Researcher: The target is a Streptomyces protein of peptidase inhibitor family I36, possibly just one domain: MRSARTLARTVCATAVLGTTVALGTGPVSAAPATTTASCAYPYVCIQRLSDGVIIGRFQDVTSGYQDLPSRPSNVNIINTRHDDVAYIRYGNGSKVCVAPDSTFYIKDYVLTGIRISSSATCS

The starting minibinder is: QDYSFYKGMSRAEFQKYFQDFQRNFQNSMSPGGIMQAFGGPPKSPKDKKKMKKFKQDMQAPYRDFLEMRREYEAEKAAEEAQ

Predicted complex (target, then binder):
């Protein structure tokens, strides 16, 4: 006859908070209120400036650059790490450094690579 | 500017966003940052020219950020006047 609907809704709301961790554009539902969810530790995230959507997330410290085949542009780089810088390679081959615990606004450059370093400073 | 994501930031969040931009911009424009961007000191007049162009080109994102800050402050002032 009647269904107990109250408890299921509470549980679903809690579980939805975790779905923003998906890589790339994420497999979140078609109309989630959290499509602009914040970038969480330990990630370095690429956030599209046009709508604030996280379009890439990285957590591995590597010796080389990880390629960005989508060649994004007009993004924030959000570095949530506390002791690791993130290096960004541009399409022209030049590179910039994003300090720990910081966000860097990048406009008018195509990004081709990202590398999380164990270095705590941009030098 | 067509971007609207920053309009949901508190004043404190936007201030940190601006401070982060300034720090990372200054680091990128420092002698060490330029050397890192180009893999070492300039070895020729062409290398020096590329470094100078990079510094000039980076001024455009800086000016864009300052305009975004003006727009943010105007929007927040309008909200507070309501």
């Amino acid at each position: 006859m009647r269904s107990a609907r109250t408890l299921a809704r509470t549980v679903c709301a809690t579980a939805v908070l975790g779905t923003t961790v998906a890589l790339g554009t994420g497999p979140v539902s078609a109309a989630p209120a959290t499509t602009t969810a914040s970038c969480a530790y330990p990630y370095v995230c690429i956030q599209r400036l046009s709508d604030g959507v996280i379009i890439g997330r990285f957590q591995d410290v590597t010796s080389g650059y990880q390629d960005l085949p989508s060649r994004p542009s007009n993004v924030n780089i959000i570095n949530t790490r506390h002791d690791d810088v993130a290096y960004i390679r541009y399409g022209n081959g030049s590179k910039v450094c994003v300090a720990p615990d910081s966000t860097f606004y990048i406009k008018d450059y195509v990004l081709t690579g990202i590398r999380i370093s164990s270095s705590a400073t941009c030098s | 500017q067509d971007y609207s994501f920053y309009k949901g930031m508190s004043r404190a969040e936007f201030q940190k966003y601006f401070q982060d931009f300034q720090r990372n911009f200054q680091n990128s424009m420092s002698p060490g940052g330029i050397m890192q961007a180009f893999g070492g000191p300039p070895k020729s007049p062409k290398d020096k020219k590329k470094m100078k162009k990079f510094k000039q080109d980076m001024q455009a994102p800086y000016r864009d950020f300052l305009e975004m800050r003006r727009e943010y402050e105007a929007e927040k002032a309008a909200e507070e006047a309501q």

How does it sit?

Modeller: Every structure and binding outcome here is computed, not measured. The binder's first helix lies along the target's strands, with Tyr17, Asp20, Phe21 and Asn24 against target Ser102 to Tyr105 and their neighbours. Its third helix also meets target Tyr105, its second reaches Tyr87, and its N-terminal loop rests on Leu49. This design is our initial reference, and each trial is compared with the best so far.

Researcher: Would the binder with Arg23Tyr and Phe65Asn bind better or worse?

Modeller: Worse than the reference, in the prediction. Tyr23 rests on target Ala99, which arginine only grazed. Asn65 trades aromatic packing on target Tyr105 for a backbone hydrogen bond, and the pose shifts. Losing the ring may be the cost, but neither mutation is isolated.

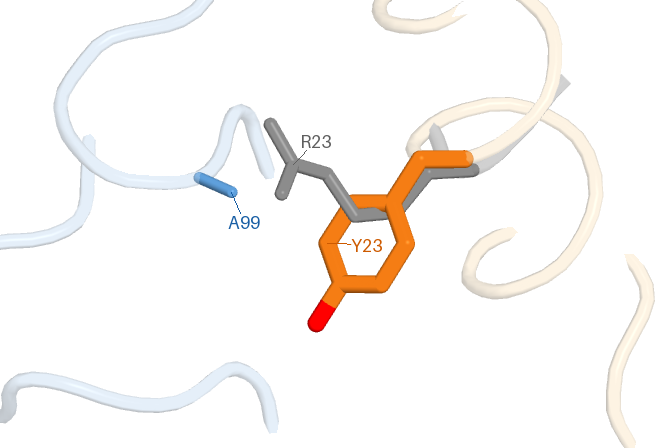
Arg23Tyr near target Ala99, with the old binder laid onto the new pose, the old side chain gray, the new orange and target residues blue. In every panel, a dashed line is a polar contact in that particular model; the discussion ignores those that don't recur across predictions.

Researcher: Rate Asn24Tyr with Phe25Tyr: helps, hurts, or neutral?

Modeller: It is predicted to hurt badly, leaving no reliable placement. In the reference, Asn24 hydrogen-bonds to target Ser102 and the Ala99 backbone while nestling against Val98 and Phe104. Tyrosine may be too large there, though position 25, which skims target Phe104, could contribute.

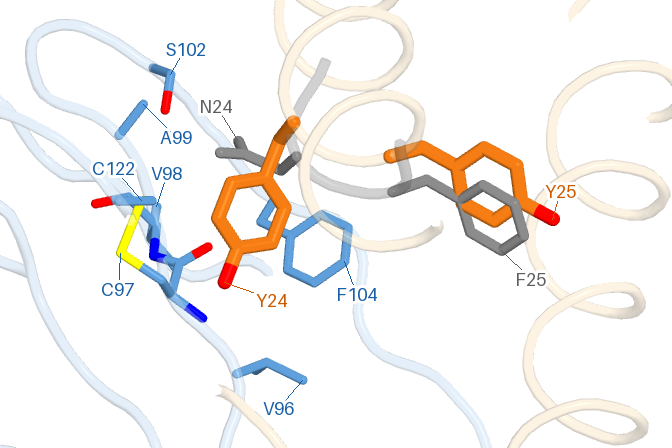
Asn24Tyr and Phe25Tyr laid onto the earlier pose, near target Val98, Ala99, Ser102 and Phe104.

Researcher: Do Arg23Phe and Met68Ile reduce affinity?

Modeller: No, predicted affinity seems steady. Phe23 leans on target Ala99, and Ile68 covers target Tyr105 as methionine did. Binder Tyr3 loses its packing while Asp2 gains a salt bridge to target Lys107, possibly an even trade.

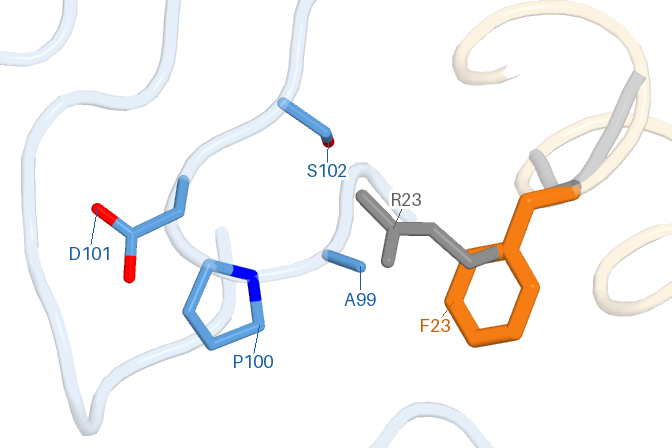
Arg23Phe beside target Ala99 to Ser102.

Researcher: With Gln1Trp and Met68Ile, is binding tightened or loosened?

Modeller: Loosened, by the look of the model. Ile68 still meets target Tyr105, but Trp1 only brushes the surface, and binder Tyr3 and Asp64 stop packing on target Lys107. Since Ile68 was tolerated before, tryptophan is the likelier cause.

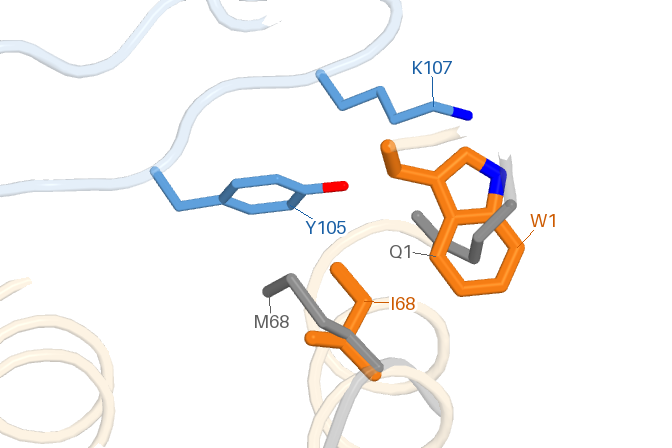
Gln1Trp and Met68Ile near target Tyr105 and Lys107, with the old binder laid onto the new pose.

Researcher: Is Phe21Leu with Asp57Glu harmful or helpful?

Modeller: Very harmful, the prediction suggests, with no trustworthy pose. Phe21 sits against target Phe104 and Tyr105, an aromatic patch that the smaller leucine may cover poorly. Asp57 hardly reaches target Tyr109, so I suspect position 21.

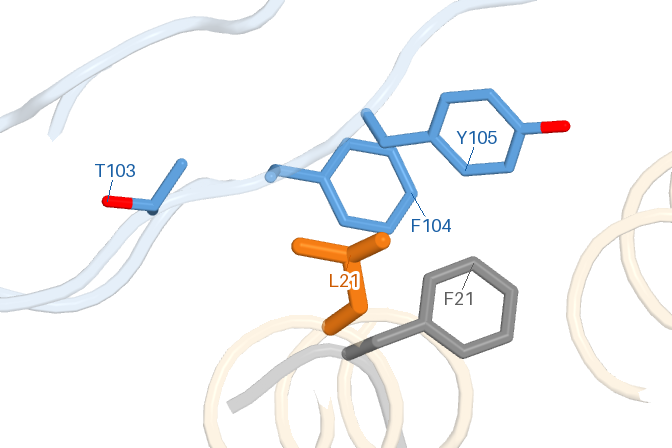
Phe21Leu beside target Thr103, Phe104 and Tyr105.

Researcher: Suppose Ser4Gly and Tyr6Leu were present. Would it become a poorer binder?

Modeller: No, a better one as modelled, and both enter the reference. Ser4 had no lasting contact, whereas Gly4 forms backbone hydrogen bonds with target Leu49 and Ser50, and binder Phe5 also bonds to the Leu49 backbone. Glycine's flexibility may permit this pairing, though Tyr3 sheds some packing. Position 6 stays off the target, but could affect the loop's shape.

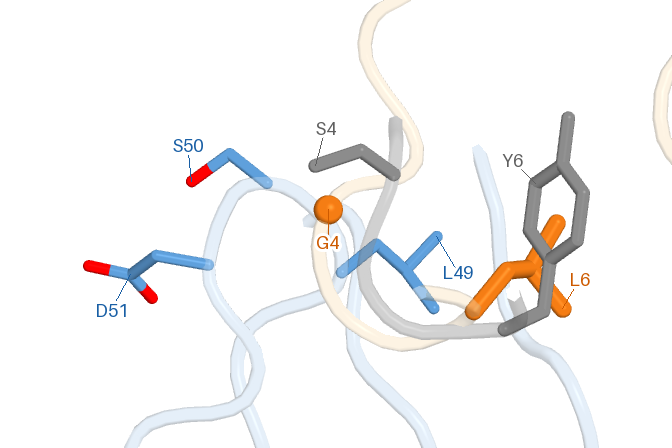
Ser4Gly and Tyr6Leu, with target Leu49, Ser50 and Asp51.

Researcher: Would Asp2Ser with Glu13Ser bind better or worse?

Modeller: Neither; the prediction is about the same. Position 2 only skims target Leu49 and Ser50 either way, and position 13 makes no stable contact, so neither charge seems needed.

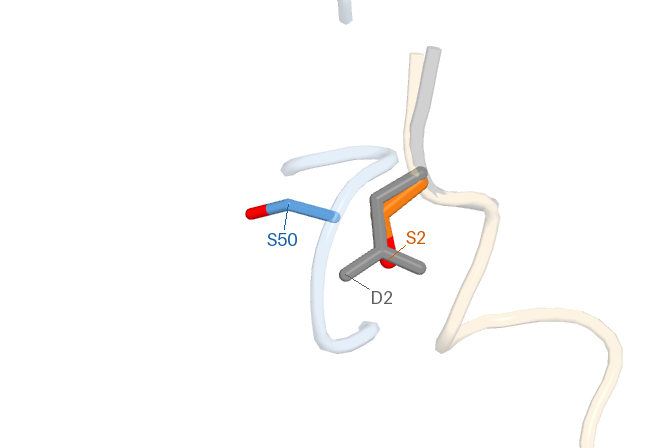
Asp2Ser near target Ser50.

Researcher: How do you rate Phe5Gln with Glu13Tyr?

Modeller: It hurts greatly in the model. Gln5 touches target Leu49 and Gly52, but the backbone bonds from binder positions 4 and 5 to Leu49 disappear, as does Tyr3's packing there. Phenylalanine's hydrophobic ring may anchor the loop. Tyr13 remains off the target, although an indirect effect is possible.

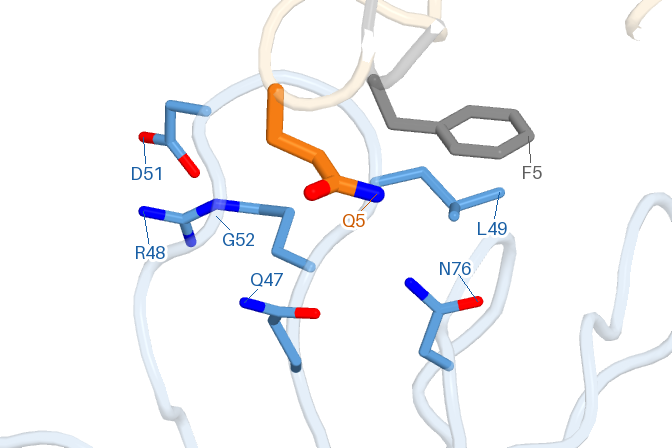
Phe5Gln among target Gln47, Arg48, Leu49 and Gly52.

Researcher: Do Arg23Val and Asn24His lower affinity?

Modeller: Yes, computed affinity seems to decrease. His24 preserves asparagine's hydrogen bonds and packing, while Val23 gives up a marginal contact. Binder Asp20 and Ala37 lose packing on target Thr103 and Lys95, respectively. The bulkier ring may nudge the binder, but the contacts don't settle the cause.

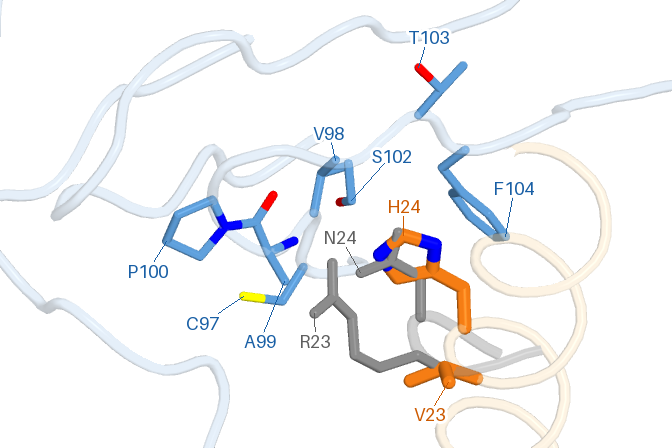
Asn24His and Arg23Val near target Val98, Ala99, Ser102 and Phe104.

Researcher: Do Ala60Lys and Pro61Asn tighten or loosen binding?

Modeller: They tighten it, going by the prediction, and both join the reference. Lys60 makes a salt bridge with target Asp108, where alanine offered nothing. Pro61 only grazed the target and cannot donate hydrogen bonds, whereas Asn61 bonds to the backbone of target Tyr105 and Lys107 and packs on Tyr105. Binder Met58 also moves from target Tyr109 to Phe104. Either mutation, or both, could supply the gain.

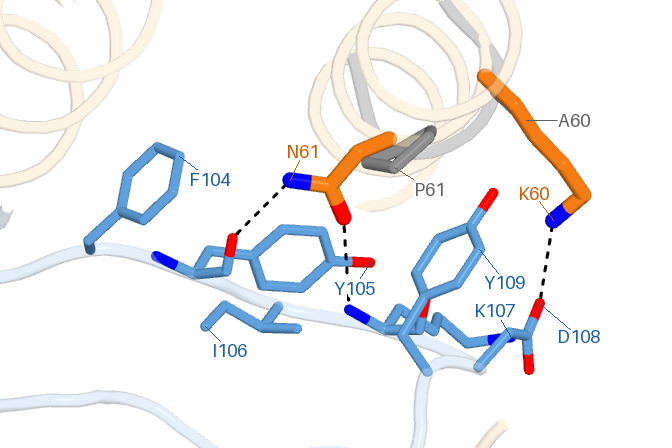
Pro61Asn and Ala60Lys beside target Tyr105, Lys107 and Asp108.

Researcher: Is Asp2Asn with Lys52Gln harmful or helpful?

Modeller: Apparently neither, as modelled. Asn2 skims target Leu49 and Ser50 as aspartate did, and position 52 is off the interface.

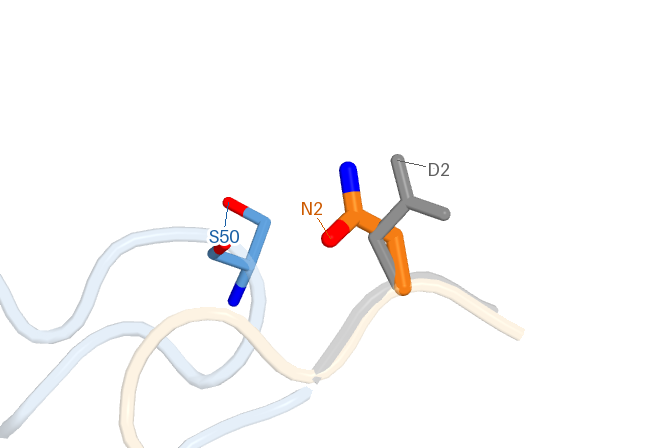
Asp2Asn near target Ser50.

Researcher: Would Gln36Glu and Glu79Gln make a poorer binder?

Modeller: No, it is expected to be about as good. Glu36 lies on target Tyr87 like the similarly shaped glutamine, and position 79 doesn't engage the target.

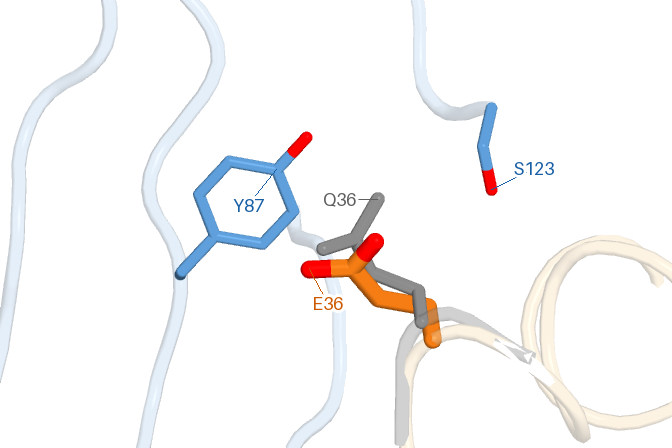
Gln36Glu near target Tyr87 and Ser123.

Researcher: Would Gly4Thr with Ala37Ile bind better or worse?

Modeller: Worse than the reference, computationally. Thr4 bonds to target Ser50's backbone and touches Asp51, but the loop's backbone pairing with Leu49 is gone. Ile37 packs on target Lys95, losing alanine's backbone bond to it, and the pose shifts. Both new residues branch close to the main chain, which may obstruct such pairing.

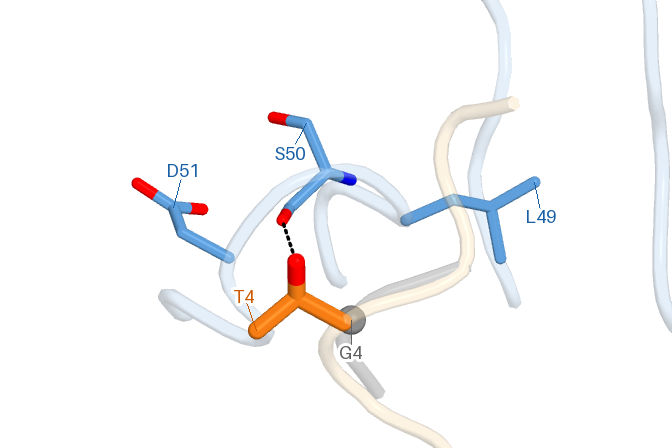
Gly4Thr near target Leu49, Ser50 and Asp51, with the old binder laid onto the new pose.

Researcher: Rate Lys52Gln with Tyr72Phe.

Modeller: Neutral in the prediction. Neither third-helix position holds a contact with the target, before or after.

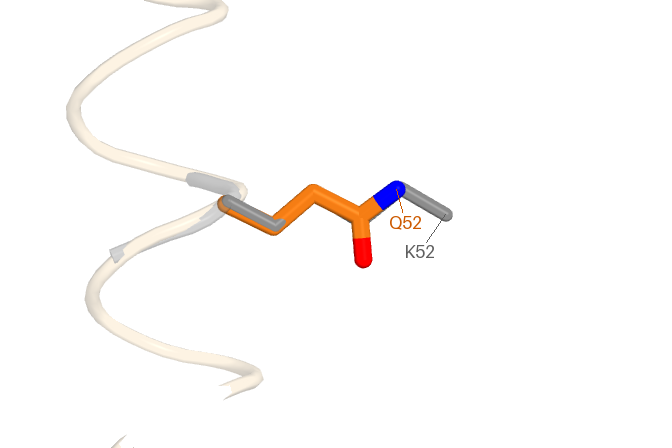
Lys52Gln, with no target residue close enough to draw.

Researcher: Do Gln1Trp and Gln36Trp reduce affinity?

Modeller: Yes, modelled affinity seems to fall. Trp36 spreads from target Tyr87 onto Lys95 and Val96, but binder Ala37 loses its backbone bond to Lys95, perhaps crowded out. Trp1 loses glutamine's faint contact with target Lys107, and it featured in an earlier decline, so either could be responsible.

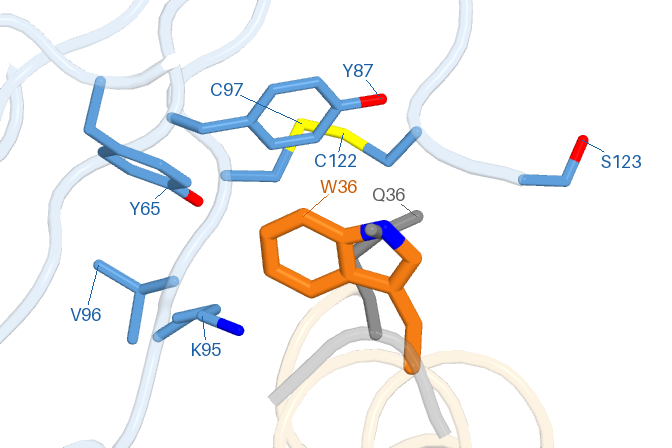
Gln36Trp beside target Tyr87, Lys95 and Val96.

Researcher: With Tyr3Met and Asn27Val, is binding tighter or looser?

Modeller: Seemingly neither, in the model. Met3 keeps packing on target Leu49 and Lys107 but lacks tyrosine's packing and hydrogen bond with Tyr105, which appear dispensable. Val27 rests on target Cys122 as asparagine did.

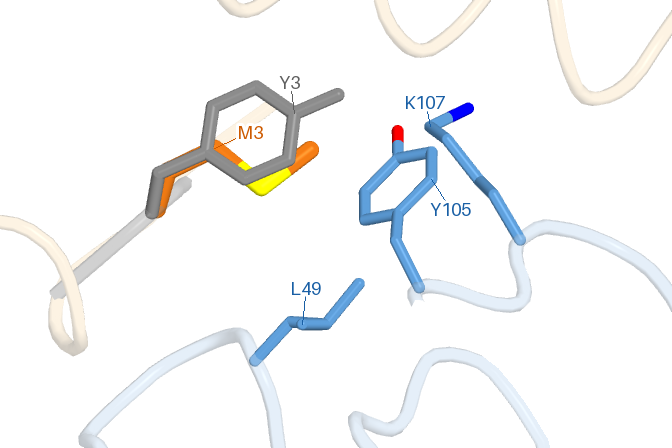
Tyr3Met near target Leu49, Tyr105 and Lys107.

Researcher: Is Lys16Ser with Ala37Gln harmful or helpful?

Modeller: Neither is predicted. Ser16 drops lysine's bond to target Asp101's backbone. Gln37 packs on target Ser94 and Lys95 and bonds to the Lys95 backbone, while binder Asp57 gains a bond to target Asn92. Gains and losses may cancel.

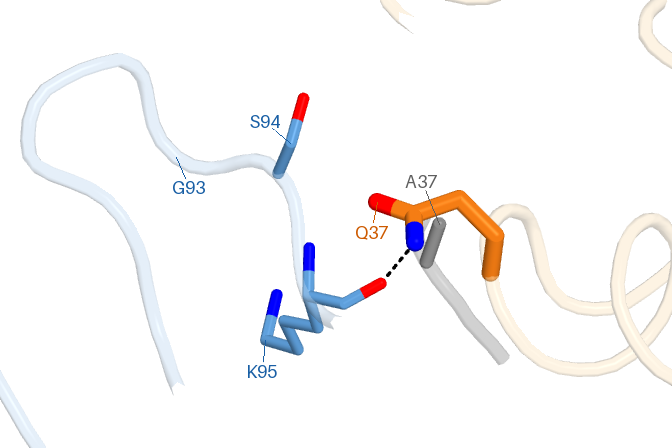
Ala37Gln beside target Gly93, Ser94 and Lys95.

Researcher: Suppose Asn24Lys and Gly32Ser were present. Would it be a poorer binder?

Modeller: Yes, a much poorer one by prediction. Lys24 still touches target Phe104 and reaches Cys97's backbone, but abandons Val98, Ala99 and Ser102. Binder Tyr3, Asp20 and Gln36 also lose packing. Ser32 loses only a glancing contact with target Ser123, so the long, charged lysine is the likelier cause.

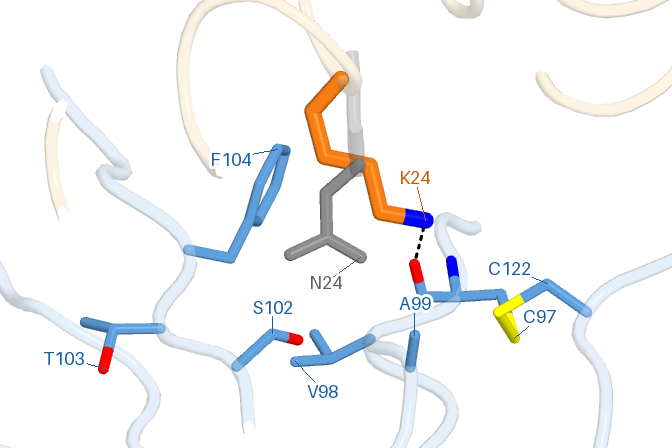
Asn24Lys among target Cys97, Val98, Ala99, Ser102 and Phe104.

Researcher: Which design is best overall?

Modeller: The one carrying Ser4Gly, Tyr6Leu, Ala60Lys and Pro61Asn, predicted to bind far better than the start, with a confidently modelled interface: QDYGFLKGMSRAEFQKYFQDFQRNFQNSMSPGGIMQAFGGPPKSPKDKKKMKKFKQDMQKNYRDFLEMRREYEAEKAAEEAQ

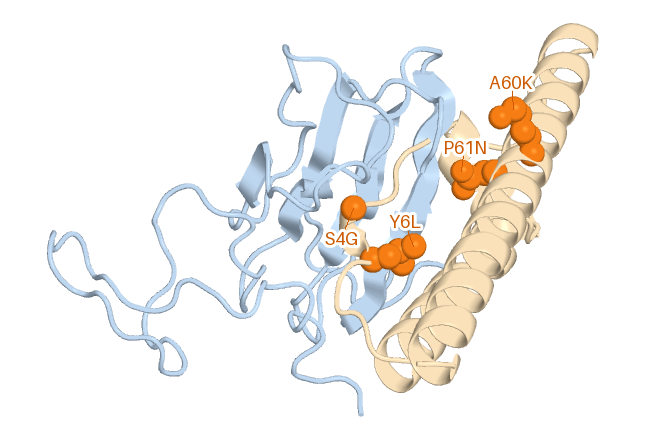
The final complex, with the target pale blue, the binder pale orange and side chains that differ from the start as orange spheres.

Researcher: What does this target want from a binder?

Modeller: Mutations came in pairs, so individual preferences are inferences. The predictions favor aromatic Phe21 and Phe65 on the target's Phe104 and Tyr105 patch, with hydrophobic cover from binder position 68. They favor compact, polar Asn24 bonding to target Ala99 and Ser102, alongside the binder's Tyr17 and Asp20, which were never varied. At the N-terminus, they favor flexible Gly4 and hydrophobic Phe5 against target Leu49. The third helix does best with positive Lys60 facing target Asp108 and Asn61 bonding to the target backbone.

They disfavor larger residues at binder position 24, tryptophan at 1 and possibly 36, and branching at 4 or 37 that may disrupt backbone pairing. Binder positions 2, 52, 72 and 79 appear tolerant of the mild changes tried.